Nanobody variants against a cupin domain-containing protein

Target, a cupin domain-containing protein from Streptomyces: MHINKNDAPATVETPGYTGKWAELGDMHYAFETCADGYSMDDLLTAFPDRACPVEHWGYLFRGEVRVEYSDGSEEFLKAGDAFYIKPGHRPYMTAETELLQLTRVADHHHLVKTFTEAGLLGGGEPAQA

Starting nanobody binder, numbered sequentially along the chain: QVQLQESGGGLVQPGGSLRLSCAASGFTFSKYNMYWVRQAPEKGLEWVSTILADGSRAYYKESVKGRFTVSRDNAKNTLYLQMNSLKPEDAAQYYCATNVLDSDGGYRLYRGQGTQVTVSS

Backbone model:
């Protein structure tokens, strides 16, 4: 099974971010374009240590990312890197960045549910009235 | 349905100030983070600022930090952007925005018609 990003069933737009999302098997595939200076600092307030609690895998096509971890360590990603990002992270795009990010489907659904219930992501849900 | 209407743009000299307003309706404004974004000619949409739903925290693009201040009045369903020390590179169409769950399971970014900010001597 395969998908081209231009055929992804879901397009997610937030300021400085465009994601083309698809589920293939048990993995969520996000084809992402992020503006220089993009971060998740606003979204991550939904979590106790302001850090993403799930893990990701992926590949960076272009750009640069600084990843802070709650344990005090840092990691720097650049174009051409395949990556694994452990739980407890905060990403900061230090250039315009294009990447593929993979997350377990269950973890991804948990993130979206958490962000949505906190009012931090989207509000087109019909039951909000 | 989400409705956003920006106002307060205009022509100013470098170093000048403007205050933008955004009137919101058609959704529970106090439950949504709000954004200011801008678009200069022949450029993509650029994030400027975010303010959390309850107004407790705000985030800024590095190039505007210290010069711009975002605020909101949840009782009036209004978002504001105070822009000080304006520079030529700040000239753009400014939009307030929020994202909303769409029928395909994605999130659509909604913005108003925008208000033009022009900076020239």
């Amino acid at each position: 099974m395969h998908i081209n990003k231009n055929d992804a069933p879901a397009t997610v737009e937030t300021p400085g971010y465009t994601g083309k999302w698809a589920e293939l098997g048990d993995m969520h595939y996000a084809f992402e374009t992020c503006a220089d200076g993009y971060s998740m600092d606003d979204l991550l307030t939904a979590f106790p240590d302001r850090a993403c609690p799930v893990e990701h895998w992926g590949y960076l096509f272009r750009g640069e990312v600084r990843v802070e971890y709650s344990d005090g360590s840092e990691e720097f990603l650049k174009a051409g890197d395949a990556f694994y990002i452990k739980p407890g992270h905060r990403p900061y795009m230090t250039a315009e960045t294009e990447l593929l990010q993979l997350t377990r489907v269950a973890d991804h659904h948990h993130l979206v549910k958490t962000f949505t219930e906190a009012g931090l992501l989207g509000g087109g849900e019909p039951a909000q009235a | 349905q989400v409705q956003l209407q920006e106002s307060g743009g205009g022509l100013v000299q470098p170093g000048g100030s403007l205050r933008l307003s955004c009137a919101a309706s058609g959704f529970t404004f106090s439950k949504y983070n709000m954004y200011w974004v801008r678009q200069a000619p022949e450029k993509g949409l650029e994030w400027v600022s975010t303010i959390l739903a309850d107004g407790s925290r705000a985030y800024y693009k590095e190039s505007v930090k210290g010069r711009f201040t975002v605020s909101r009045d949840n009782a009036k369903n209004t978002l504001y952007l105070q822009m000080n020390s304006l520079k030529p590179e700040d000239a753009a169409q400014y939009y307030c925005a929020t994202n909303v769950l769409d029928s395909d399971g994605g999130y659509r970014l909604y913005r108003g018609q925008g208000t033009q900010v022009t900076v020239s001597s």

All structures and outcomes here are computed predictions, with no measurements behind them.

1. Is a binder carrying Leu52→Asn in CDR2 and Gly106→Ser in CDR3 expected to bind less well than the starting design? Result: no, it is predicted to bind better, and becomes the current lead. Binder position 52 gives up its packing on target Asp42 and finds no steady partner. Where Gly106 only grazes the target, Ser106 packs against target Thr11 and hydrogen-bonds to its backbone. This pair alone cannot show which substitution helps.

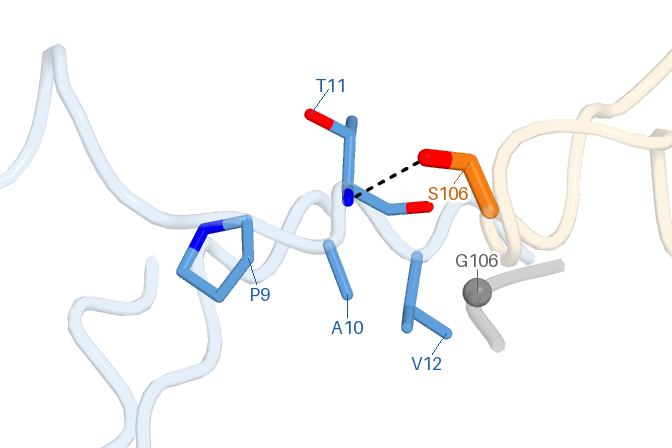
Gly106→Ser, with the old residue in gray, the new in orange, and target Pro9 to Val12 in blue. Dashes in these pictures mark polar contacts in a single prediction; the text counts only contacts that most of the models share.

2. Would Ser106→Lys in CDR3 be expected to weaken binding? Result: yes, far weaker binding is predicted, and Ser106 stays. The small serine fits against target Thr11, where a long, charged lysine may be hard to accommodate. The variant cannot be placed reliably on the target, so this explanation is tentative.

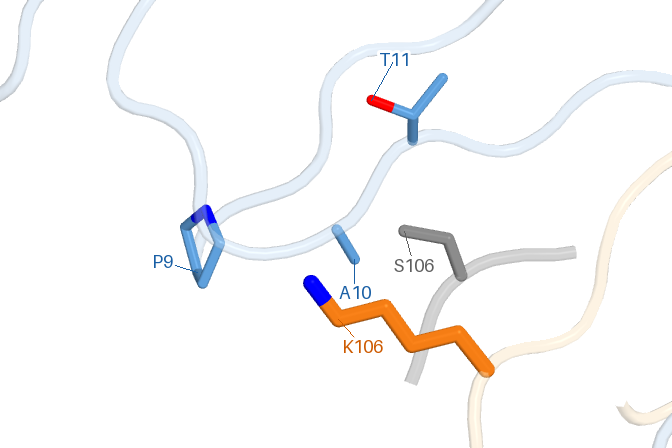
Ser106→Lys, laid onto the earlier design's pose, beside target Pro9, Ala10 and Thr11.

3. With Tyr32→Phe and Tyr35→Phe in CDR1, would the modelled binder hold the target more firmly? Result: yes, a firmer hold is predicted, and both are kept. Each ring loses its hydroxyl. Binder position 32 still rests on target Gly123 but loses a hydrogen bond to the backbone of target Glu125, while position 35 shifts from target Pro15 to Leu120. Binder Thr50 also meets that leucine, and binder Tyr59 bonds to the backbone of target Ala118. Better nonpolar packing may explain the shared gain.

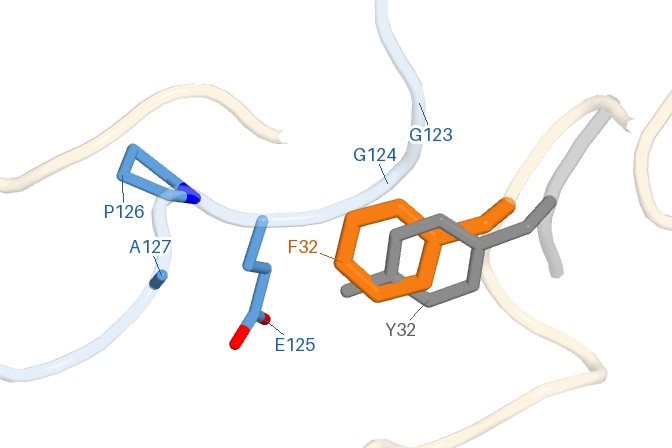
Tyr32→Phe beside target Gly123 to Ala127.

4. Which way does computed affinity move with Val100→Asp in CDR3? Result: downward, by prediction, so Val100 stays. Neither side chain has a steady target partner here, so the contacts do not explain the loss.

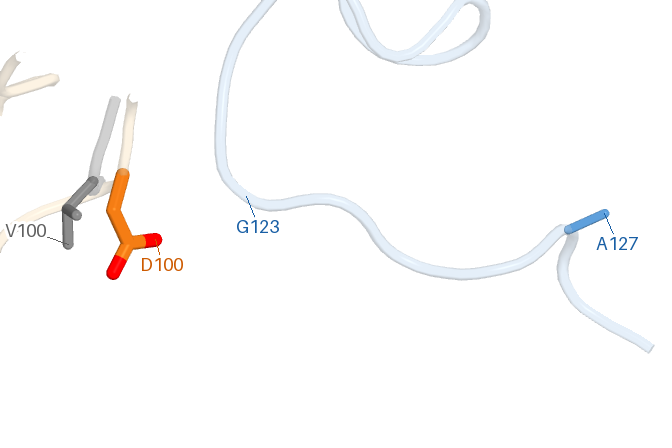
Val100→Asp with target Gly123 and Ala127.

5. Does Phe32→Asn in CDR1 weaken modelled binding? Result: no, it strengthens predicted binding, and the variant becomes the current lead. The ring's packing on target Gly123 gives way to glancing contact. Binder Asn33 moves from target Gly119 to Leu120, binder Phe35 returns to target Pro15, and binder Lys31 loses a backbone hydrogen bond with target Gly124. The benefit may come from letting the loop resettle around a smaller residue.

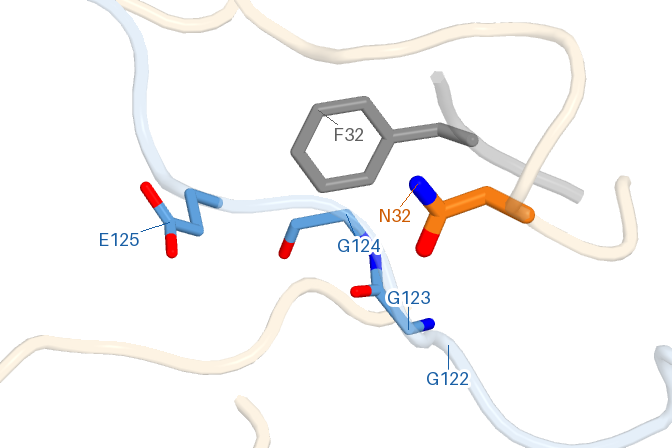
Phe32→Asn beside target Gly122 to Glu125.

6. Is the CDR2 variant Tyr59→Leu predicted to bind less well than the current lead? Result: yes, far less well in the model, and Tyr59 stays. The tyrosine lies against target Asp42 and Thr45 and hydrogen-bonds to the threonine. Leucine, shorter and without a hydroxyl, reaches only the aspartate. Binder Asn33, Thr50 and Asn52 also lose hydrogen bonds, which a new salt bridge from binder Lys31 to target Glu125 apparently cannot offset.

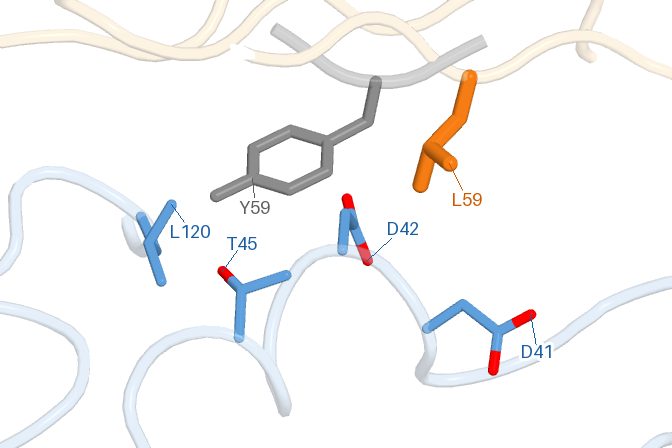
Tyr59→Leu with target Asp41, Asp42, Thr45 and Leu120.

7. Is weaker binding expected from Gly26→Lys in CDR1 with Tyr107→Ser in CDR3? Result: yes, much weaker binding is predicted, and neither is kept. Binder position 26 loses its backbone hydrogen bond with target Ala127. Ser107 preserves the backbone pairing with target Thr11 and Glu13, but not the ring's packing on target Val12, Leu121 and Gly122. Either loss could matter.

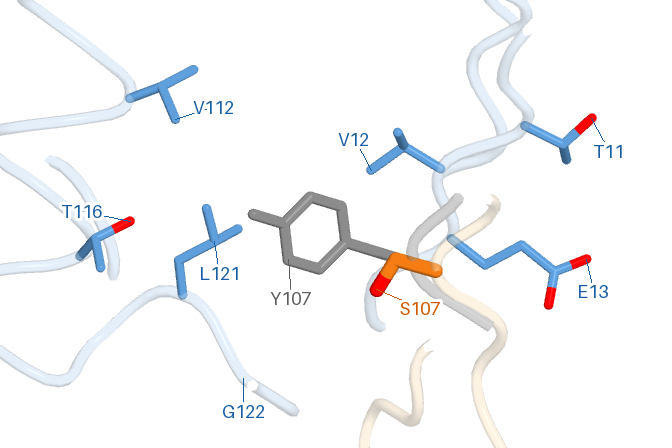
Tyr107→Ser with target residues including Thr11, Val12, Glu13, Leu121 and Gly122.

8. Given Tyr107→Trp in CDR3, would the modelled binder grip more firmly? Result: no, the predicted grip is far weaker, and Tyr107 stays. The backbone pairing survives, but the larger ring trades target Leu121 for Gly123, and binder Asn33 and Asn52 each lose a hydrogen bond. The extra bulk may disturb the neighboring fit.

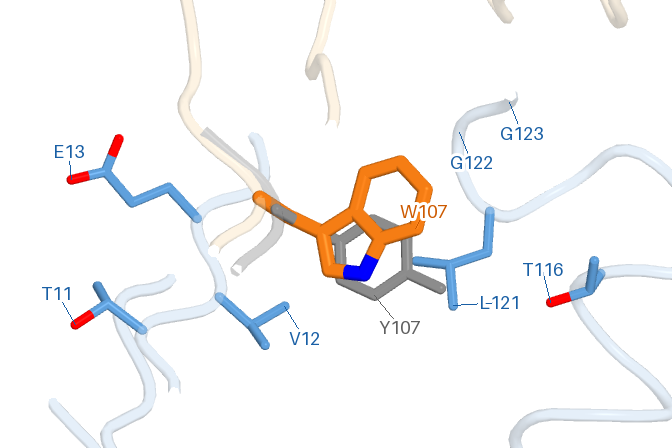
Tyr107→Trp with target residues including Val12, Leu121, Gly122 and Gly123.

9. Where does predicted affinity go with Phe35→Ile in CDR1 and Asp102→Gly in CDR3? Result: computed affinity falls, and the current lead stands. Ile35 still meets target Pro15, but binder Trp47 no longer does, and binder Asn33 slips from target Leu120 to Gly119. Position 102 loses only a faint contact with target Pro126. Altered packing or a more flexible CDR3 could be responsible.

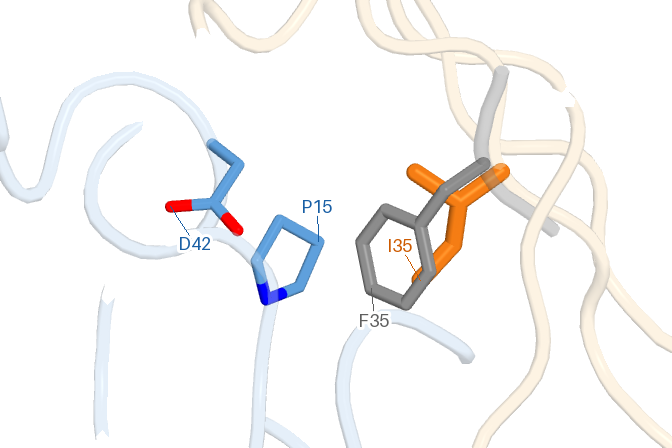
Phe35→Ile with target Pro15 and Asp42.

10. Does Asn33→Pro in CDR1 weaken predicted binding? Result: no, modelled binding strengthens, and Pro33 joins the current lead. Asparagine's hydrogen bonds to the backbone of target Leu120 and Gly122 disappear, while proline keeps the packing on target Leu120 and Leu121 and extends it to Gly119. Binder Asn99 now bonds to target Gly122. A rigid, nonpolar ring plausibly suits the two leucines and steadies the loop.

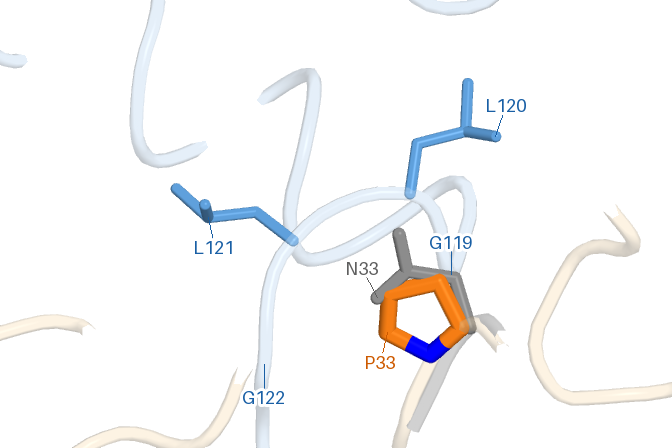
Asn33→Pro beside target Gly119 to Gly122.

11. Is the CDR3 variant Ser106→Gly expected to bind less well than the current lead? Result: no, it is predicted to bind about as well, and the lead keeps Ser106. The hydrogen bond and packing with target Thr11 fade, while other contacts are both gained and lost. Serine's contacts therefore seem to add little in this setting.

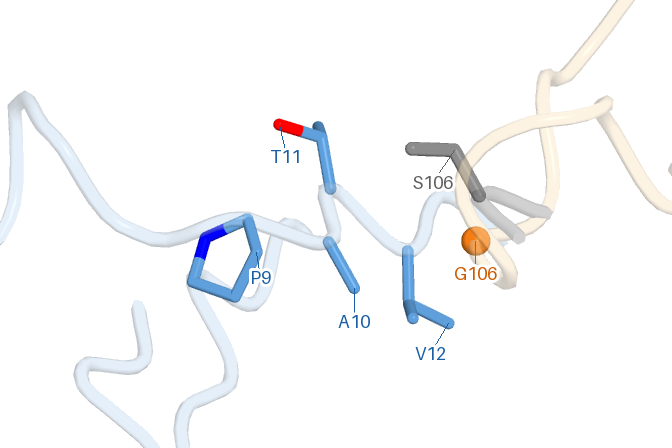
Ser106→Gly beside target Pro9 to Val12.

12. Is weaker binding predicted for Pro33→Gly in CDR1 with Asn99→Pro in CDR3? Result: yes, a large drop is expected, and neither is kept. Gly33 makes a backbone hydrogen bond with target Gly119 but has no side chain to cover target Leu120 and Leu121. Pro99 touches target Thr14 but cannot donate hydrogen bonds, and those to the backbone of target Glu13 and Gly122 are lost. Both substitutions may contribute.

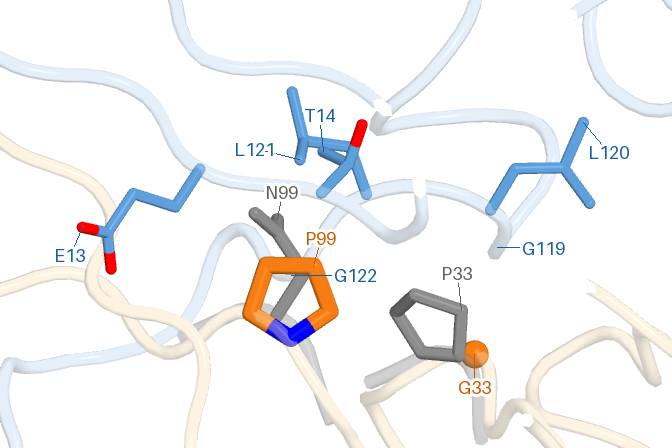
Asn99→Pro and Pro33→Gly with target Glu13, Thr14 and Gly119 to Gly122.

13. With Asn52→Leu in CDR2, would the modelled binder hold on more firmly? Result: no, far less firmly by prediction, so Asn52 stays. In the current lead, this asparagine hydrogen-bonds to the backbone of target Ala118 and rests against target Gly119 and Leu120. Leucine, similar in size but nonpolar, keeps only the last contact. This points to the amide's importance and, with variant 11, suggests that position 52 drives the gain in variant 1, although its contacts differ there.

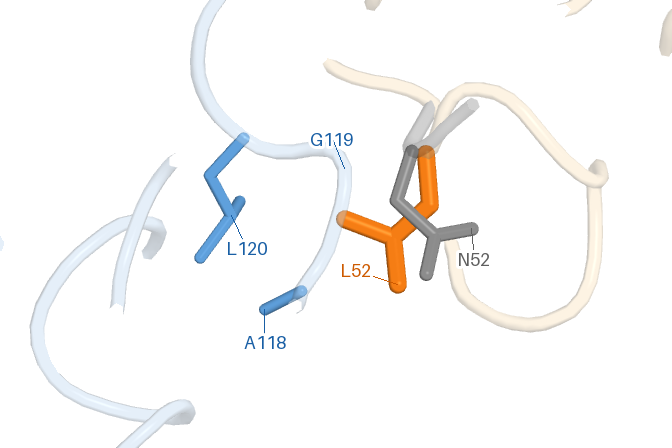
Asn52→Leu beside target Ala118, Gly119 and Leu120.

14. Which way does computed affinity move with Phe35→Tyr in CDR1 and Tyr107→Arg in CDR3? Result: predicted affinity stays about level, and the current lead is retained. Either ring at binder position 35 meets target Pro15. Arg107 keeps the backbone pairing, lies along target Val12 and Leu121, and hydrogen-bonds to the backbone of target Gly122. Its long hydrocarbon stem may stand in for the ring, though the two substitutions could also offset each other.

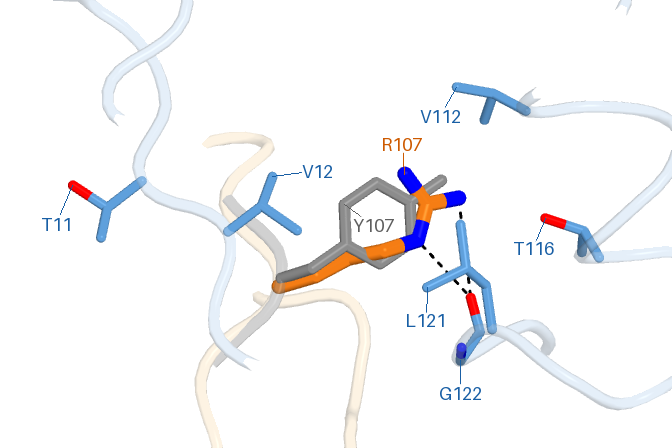
Tyr107→Arg with target residues including Val12, Leu121 and Gly122.

15. Do Thr28→His in CDR1 and Asn52→Val in CDR2 weaken modelled binding? Result: yes, they are predicted to, and neither is kept. Binder position 28 only brushes the target with either residue. Val52 retains target Leu120 but loses the hydrogen bond to target Ala118 and the packing on Gly119. The resemblance to variant 13 makes position 52 the likelier cause.

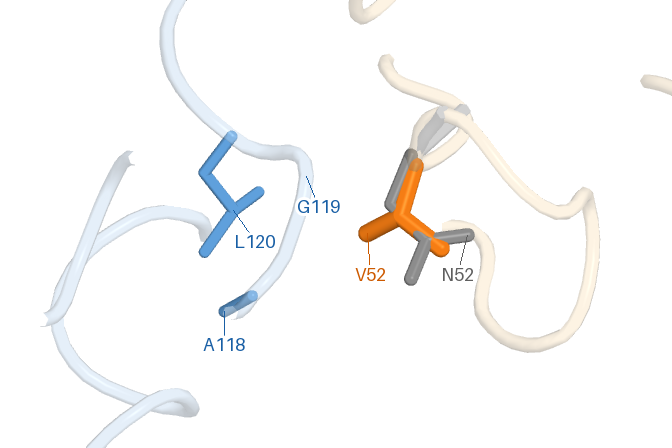
Asn52→Val beside target Ala118, Gly119 and Leu120.

The best design overall is variant 10, predicted to bind far better than the start, with a confidently modelled interface. It carries Tyr32→Asn, Asn33→Pro, Tyr35→Phe, Leu52→Asn and Gly106→Ser.

Final sequence: QVQLQESGGGLVQPGGSLRLSCAASGFTFSKNPMFWVRQAPEKGLEWVSTINADGSRAYYKESVKGRFTVSRDNAKNTLYLQMNSLKPEDAAQYYCATNVLDSDGSYRLYRGQGTQVTVSS

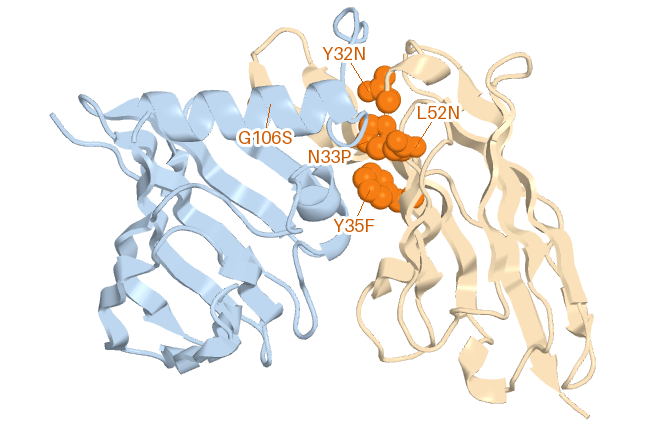
The whole final complex, with the target pale blue, the binder pale orange, and side chains that differ from the start as orange spheres.

The predictions favor a binder that engages three parts of this target. Along the glycine-rich stretch from target Ala118 to Ala127, they favor compact residues that cover the leucines or bond to exposed backbone: proline at binder position 33 and asparagine at 32, 52 and probably 99.

Along target Thr11 to Pro15, they favor backbone hydrogen bonds from binder Tyr107 and Leu109, with binder Phe35, Val37, Trp47 and Leu109 gathered around the proline. Position 107 appears to need a side chain that bridges target Val12 and Leu121, as tyrosine does and arginine can alongside binder Tyr35. At target Asp42 and Thr45, they favor the ring and hydroxyl of binder Tyr59, with binder Thr50 also bonding to the aspartate. Binder position 106 fares about equally with serine or glycine.

In the binder, the predictions disfavor leucine at 52 or 59, aspartate at 100, lysine at 106 and tryptophan at 107. Glycine at 33, isoleucine at 35, valine at 52, proline at 99 and serine at 107 are also suspect, though each appears only alongside another substitution.